Biochemist: The target is a bacterial HPt domain-containing protein: MNLPDPNAFSLDINDPADAELIEYFLAELPDRIDSIEAAFSNDDYDALSRVAHQLKGAAPGFGFPTIGTEAGKLEQHIRSISDPAEGIDGLRSQVESLISLCSSYIKPV

The starting nanobody, numbered sequentially along its chain, is: QLQLVESGGGLVQAGGSMRLSCAASRNIGNFLVGWHRQAPGKQRELVAKIFGDSGSYADSVKGRFTISRDNTKNTVYLQMNSLKVEDTAVYYCAALDLFDFLYYWGQGTQVTVSS

A model of the two together, with the target as the first chain:
């Protein structure tokens, strides 16, 4: 299993099938936010890293490179921690920043 | 987890045809699936992708390549016609799970087009 390639499926909003996939991605963002919140709240940094990895890999190809960049920073921060008790400070602000960014794309019903 | 196994590659003369298969270890109905290729010394490039029955193609292969799927066999195909020497590459099957956004890659199959 290879690391995600953020440009693997380069979607074109002008293609109706690709536009539908972009809407799928947007419709899934609330669940991703919930997963991030739950993982951080439970100190489950493996789960937090997995969600960050998913967003880093997928978001640029769906047309949201800034989500990908912020998710990648969070993933890299978690990965750089050699001791779980070490270097966890500052994760809250990164998590909040990623949630805020994702939320900015979610349309009110 | 998902395993992808490419097959069908080999040696073919320019102007010929070849069909690649990507067999998945389980149902891929909710996956975006694609074929990528990497020629020696080049970056890997998307050749074709399919979700449902809707395929799309890189400009370099439009009209010559066709991507299709058979969900009863959990298999995606790439039909390559009018092959050119520049189509020589390792072809990789890739899948993106639209539920968890995880990517899966096969090991690749070599296609060599001789003049």
């Amino acid at each position: 299993m290879n690391l995600p390639d953020p440009n693997a499926f380069s979607l074109d909003i002008n293609d109706p099938a690709d536009a539908e996939l972009i809407e799928y991605f947007l419709a899934e963002l609330p669940d991703r936010i919930d997963s991030i919140e739950a993982a951080f709240s439970n100190d489950d940094y493996d789960a937090l890293s997995r969600v960050a990895h998913q967003l880093k890999g997928a978001a640029p190809g769906f047309g949201f490179p800034t989500i990908g960049t912020e998710a990648g920073k969070l993933e890299q921060h978690i990965r750089s921690i050699s001791d779980p008790a070490e270097g966890i400070d500052g994760l809250r602000s990164q998590v909040e920043s990623l949630i805020s960014l994702c939320s900015s794309y979610i349309k009110p019903v | 987890q998902l395993q992808l196994v490419e097959s069908g590659g080999g040696l073919v003369q320019a102007g010929g045809s070849m069909r690649l298969s990507c067999a998945a270890s389980r149902n891929i109905g909710n996956f975006l699936v694609g074929w990528h290729r990497q020629a020696p010394g080049k970056q890997r490039e998307l050749v074709a992708k399919i979700f449902g029955d809707s395929g799309s193609y890189a400009d370099s292969v439009k009209g010559r390549f066709t991507i299709s799927r058979d969900n009863t066999k959990n298999t995606v195909y790439l039909q390559m016609n009018s092959l050119k020497v520049e189509d020589t590459a390792v072809y990789y099957c890739a899948a993106l799970d639209l539920f968890d956004f995880l990517y899966y890659w096969g090991q690749g199959t070599q296609v060599t087009v001789s003049s």

Structural biologist: All structures and binding effects here are computed predictions, not measurements.

Biochemist: In the binder's CDR3, D100 grazes target R32 and Q54, while F101 rests against target F25, E28, R32, Q54 and A58. Is the D100E/F101H mutant predicted to bind more strongly?

Structural biologist: No, it's predicted to be weaker, and has no reliable pose. Histidine may be too polar beside target F25 and A58, though D100E could contribute.

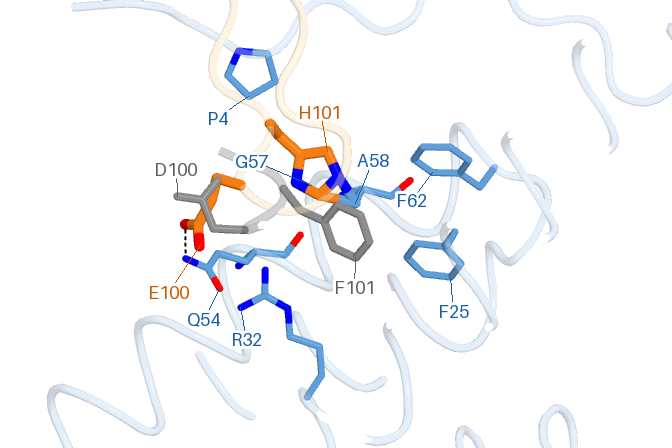
F101H and D100E near target F25, R32 and Q54, with old side chains gray, new ones orange and target residues blue. Throughout, dashed lines are the polar contacts of just the one model drawn; the text counts only contacts that most of the models share.

Biochemist: F51 in CDR2 contacts target L21, and L98 in CDR3 brushes target L21 and F62. Does F51Y/L98H/F101M improve predicted binding, or is it a liability?

Structural biologist: It's a predicted liability. The new contacts are uncertain, but histidine at 98 may suit its nonpolar neighbours poorly.

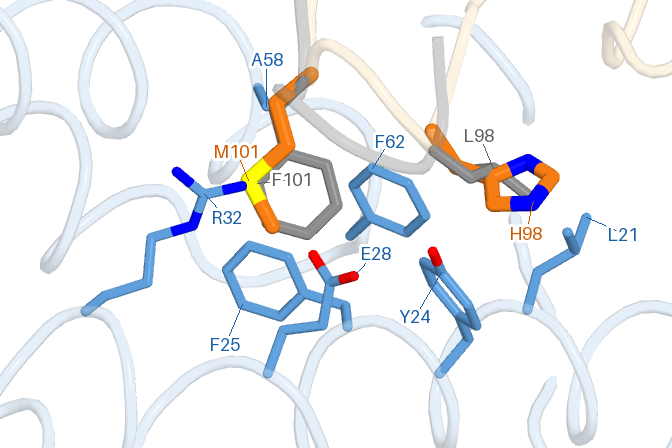
F101M and L98H near target L21, F25 and F62.

Biochemist: L32 in CDR1 touches target F9 and shares target L21 with F51, while F99's backbone hydrogen-bonds to target R32. What would you expect L32D/F51V/F99I/D100N to do to binding?

Structural biologist: Probably weaken it. No convincing pose emerges. A charge at 32 and a smaller residue at 51 could both spoil the hydrophobic cover over target L21.

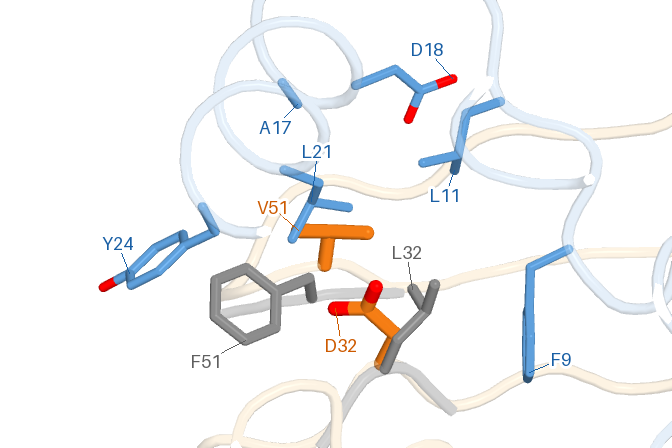
L32D and F51V overlaid on the parent's pose, near target F9 and L21.

Biochemist: In CDR3, Y103 lies against target P4, A8, F9 and G57, while L102 and Y104 lack steady contacts. What does F51P/L102K/Y103Q/Y104Q do to the complex's strength?

Structural biologist: Weakens it, in the prediction, and leaves its geometry unsettled. Proline might distort CDR2, but its effect can't be separated from the others.

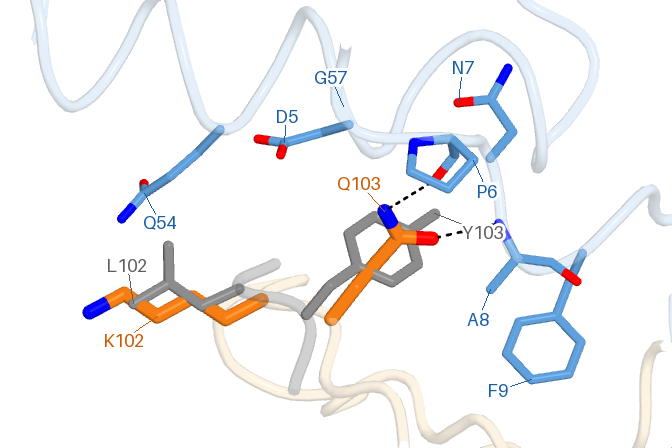
Y103Q and L102K near target A8, F9 and Q54.

Biochemist: V33 in CDR1 just reaches target F9. Relative to the parent, still the starting design, would V33M/L102E/Y103D be expected to raise or lower binding?

Structural biologist: Neither; predicted binding is about unchanged, so the parent stays. M33 grazes target F9, E102 grazes target H53, and D103 keeps packing only against target A8. The tyrosine ring appears dispensable.

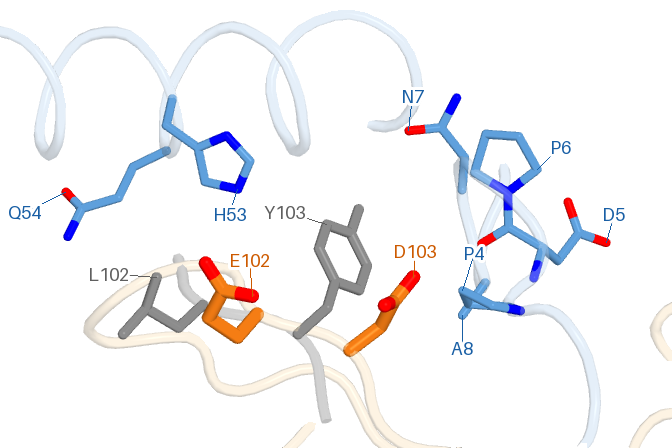
Y103D and L102E near target A8 and H53.

Biochemist: Returning to D100 beside target R32 and Y103 against target F9, is D100I/Y103F a stronger binder?

Structural biologist: No, it's modelled as weaker, without a dependable pose. Since 103 tolerates a more drastic change, I suspect the hydrophobic isoleucine beside polar target R32 and Q54.

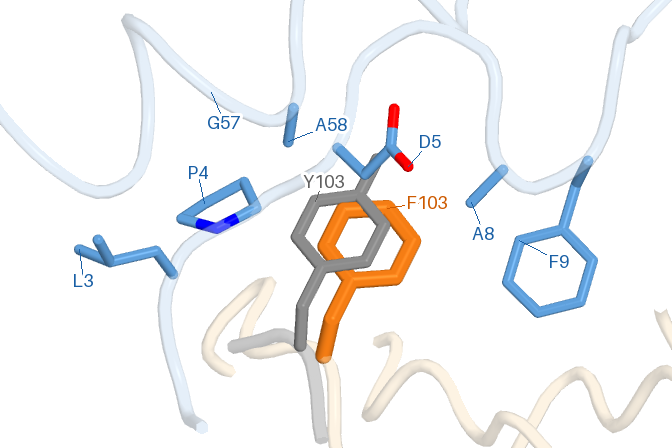
Y103F near target P4, A8 and F9.

Biochemist: A94, at the base of CDR3, scarcely meets target F9. Does A94I/Y103N improve binding, or is it a liability?

Structural biologist: Neither; it's computed as neutral and isn't kept. I94 packs against target A8 and F9, while N103 retains just target P4. The gain and loss may cancel.

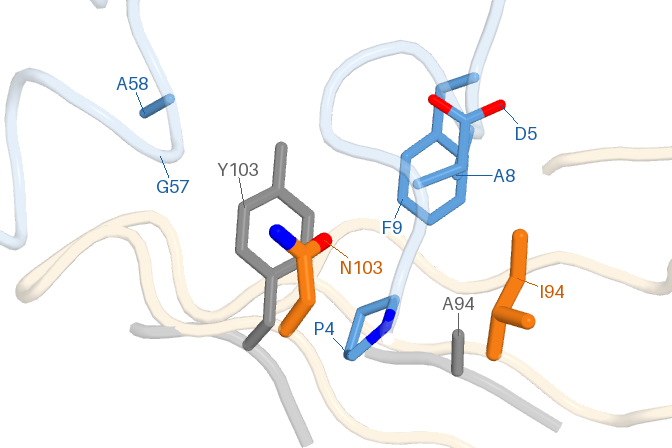
Y103N and A94I near target P4, A8 and F9.

Biochemist: K49 in CDR2 lies along target F9 and L11 and forms a salt bridge with target D18. What would you expect from L32A/K49S/A94S?

Structural biologist: Probably weaker binding. The model can't place this mutant reliably. Serine can't preserve that salt bridge, and alanine at 32 offers less hydrophobic surface, so either might matter.

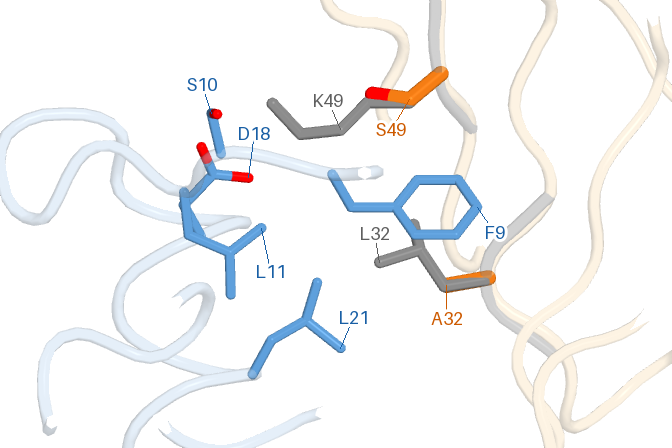
K49S and L32A overlaid on the parent's pose, near target F9, D18 and L21.

Biochemist: CDR2's S54 and S56 skim target A17 and D15, respectively. What does L32M/S54A/S56A/L98I do to the complex's strength?

Structural biologist: It's predicted to weaken it. There are no trustworthy contacts to explain why such mild substitutions hurt.

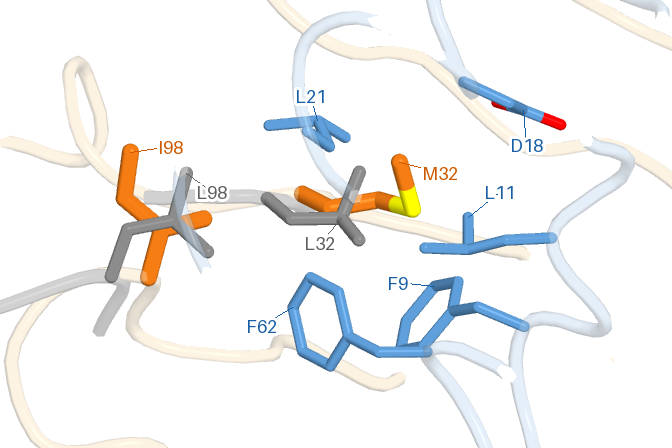
L32M and L98I near target F9, L21 and F62.

Biochemist: With F51 on target L21, S54 near target A17 and F101 against target F25 and A58, would F51Y/S54T/F101L be expected to raise or lower binding?

Structural biologist: Raise it, most likely, and this mutant becomes the parent. Y51 and T54 keep the same partners, and L101 packs against target F25, R32 and A58. Binder H36 and A94 gain packing on target F9, and Y103 on target A58. Leucine may let the loop settle better, though no mutation is isolated.

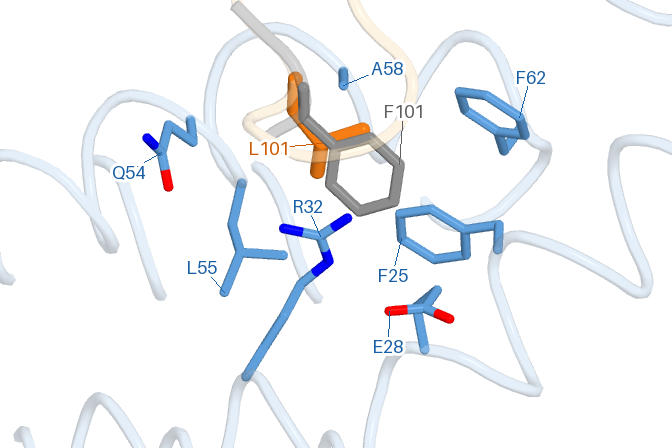
F101L near target F25, R32 and A58.

Biochemist: In this parent's CDR3, L96 contacts target F9 and F62, F99's backbone bonds to target R32, L102 grazes target H53 and Q54, and Y103 meets target A8, F9 and A58. Is L96F/F99K/L102E/Y103D a stronger binder?

Structural biologist: Yes, it's predicted to be stronger, and all four carry forward. F96 adds target P6. K99 keeps the backbone bond and gains a salt bridge to target E28, E102 hydrogen-bonds to target Q54, and D103 only skims target P4 and D5. Broader aromatic packing and better polar pairing plausibly share the credit.

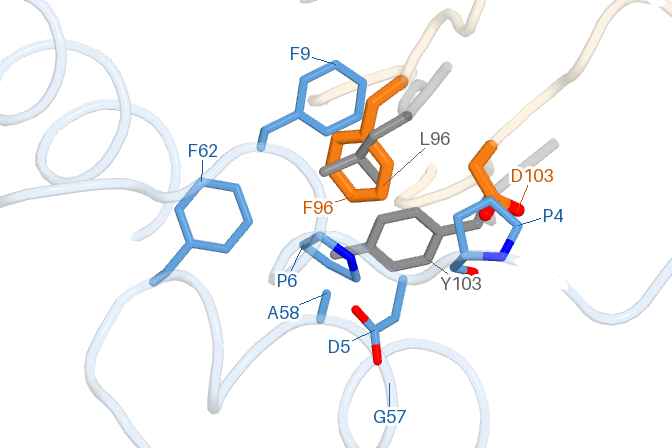
L96F and Y103D near target P4, P6, F9 and F62.

Biochemist: Now Y51 rests on target E20 and L21, T54 grazes target A17, and K99 pairs with target E28. Does Y51F/T54S/K99L improve binding, or is it a liability?

Structural biologist: It's a liability in the model. F51 and S54 keep those contacts. L99 retains the backbone bond and touches target E28 but can't pair with its charge, making the lost salt bridge the likeliest cause.

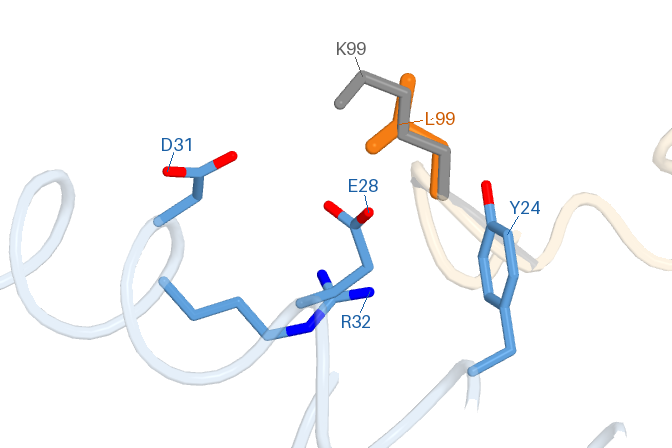
K99L near target E28 and R32.

Biochemist: F96 sits against target P6, F9 and F62, with D103 close to target P4 and D5. What would you expect T54A/F96W/D103W to do to binding?

Structural biologist: Probably weaken it greatly. Yet A54 packs against target A17, W96 adds target A58, and W103 covers target P4, D5 and F9. These contacts don't explain the predicted loss, although two tryptophans might crowd the site.

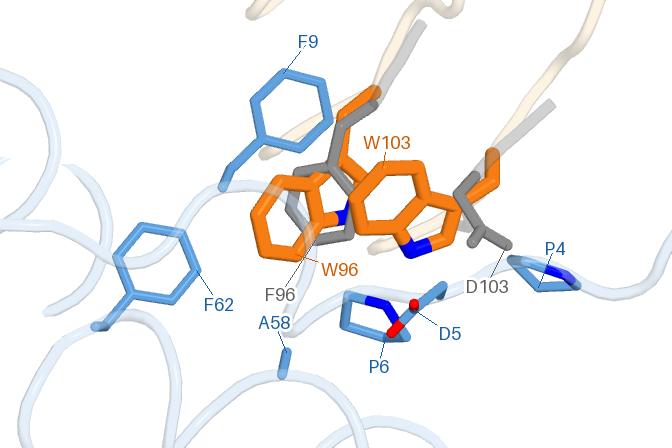
F96W and D103W near target P4, F9 and F62.

Biochemist: The parent's L98 nestles against target L21, Y24 and F62, and L101 against target F25, R32, Q54 and A58. What does L98F/L101E/D103N do to the complex's strength?

Structural biologist: Weakens it sharply, by prediction, with no credible pose. Burying glutamate beside target F25 is probably costly, and phenylalanine may not fit at 98.

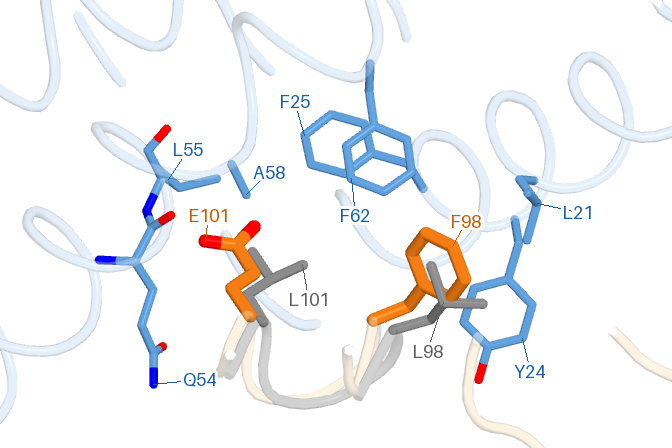
L101E and L98F overlaid on the parent's pose, near target Y24, F25 and F62.

Biochemist: G52 in CDR2 has no steady partner, and A94 only brushes target F9. Would G52K/A94W be expected to raise or lower binding?

Structural biologist: Raise it, most likely, so this becomes the parent. K52 forms a salt bridge with target E20, and W94 packs against target A8 and F9, although binder H36 and K49 lose contact with that phenylalanine. The added charge pair, better space filling, or both could be responsible.

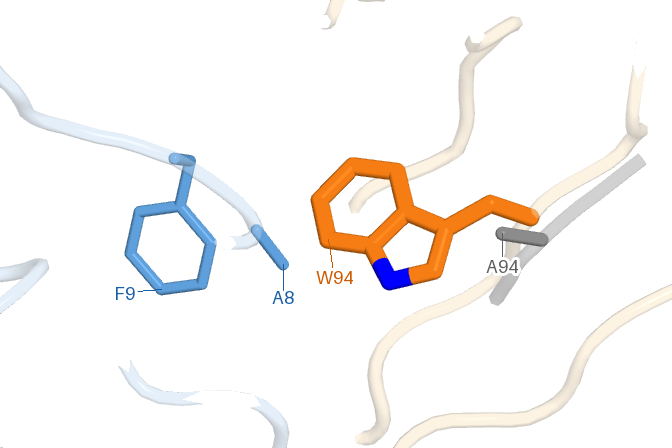
A94W near target A8 and F9.

Biochemist: L32 contacts target L21, K99 pairs with target E28, and S56 and Y104 graze target D15 and N2, respectively. Is L32R/S56H/K99E/Y104L a stronger binder?

Structural biologist: No, it's predicted to be far weaker, and its placement is uncertain. E99 would likely repel target E28, while R32 would bring charge onto a hydrophobic patch.

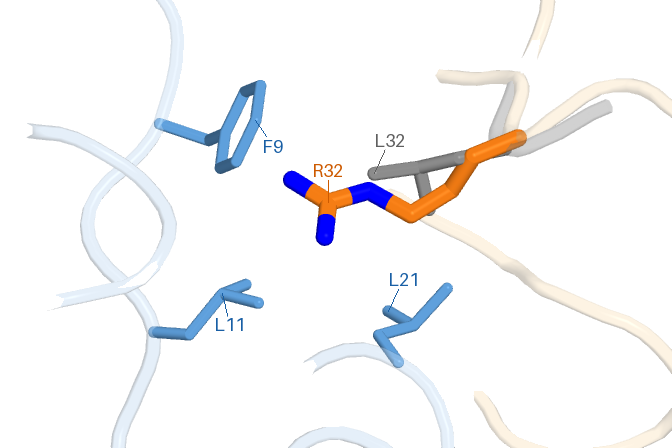
L32R overlaid on the parent's pose, near target F9, L11 and L21.

Biochemist: Which design is best overall?

Structural biologist: The one carrying F51Y/G52K/S54T/A94W/L96F/F99K/F101L/L102E/Y103D, predicted to bind far better than the start: QLQLVESGGGLVQAGGSMRLSCAASRNIGNFLVGWHRQAPGKQRELVAKIYKDTGSYADSVKGRFTISRDNTKNTVYLQMNSLKVEDTAVYYCWAFDLKDLEDYWGQGTQVTVSS

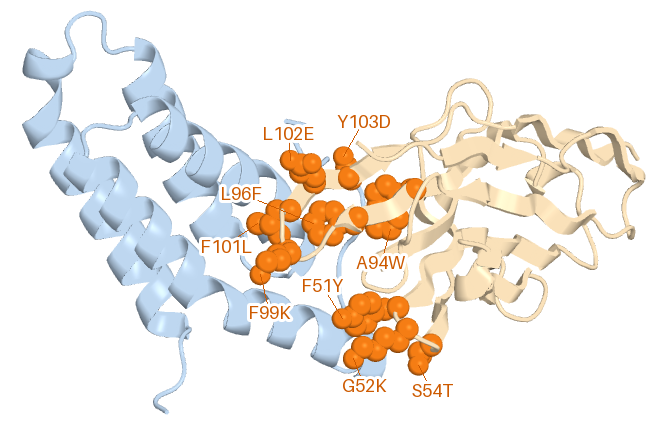
The final complex, with the target pale blue, the binder pale orange and side chains that differ from the start as orange spheres.

Biochemist: What does this target want from a binder?

Structural biologist: The predictions favor a hydrophobic core with positive charges around it, though grouped mutations make each preference an inference. Binder W94 and F96 cover target F9, binder L32, Y51 and L98 surround target L21, and binder L101 fits against target F25 and A58. Lysines at 49, 52 and 99 pair with target D18, E20 and E28, respectively, while the CDR3 backbone hydrogen-bonds to target R32 and Q54. Position 103 can be small and polar.

The predictions argue against charged or polar residues at 32, 98 and 101, against giving up the lysines at 49 and 99, and against tryptophans at both 96 and 103, where extra contacts accompany much weaker computed binding.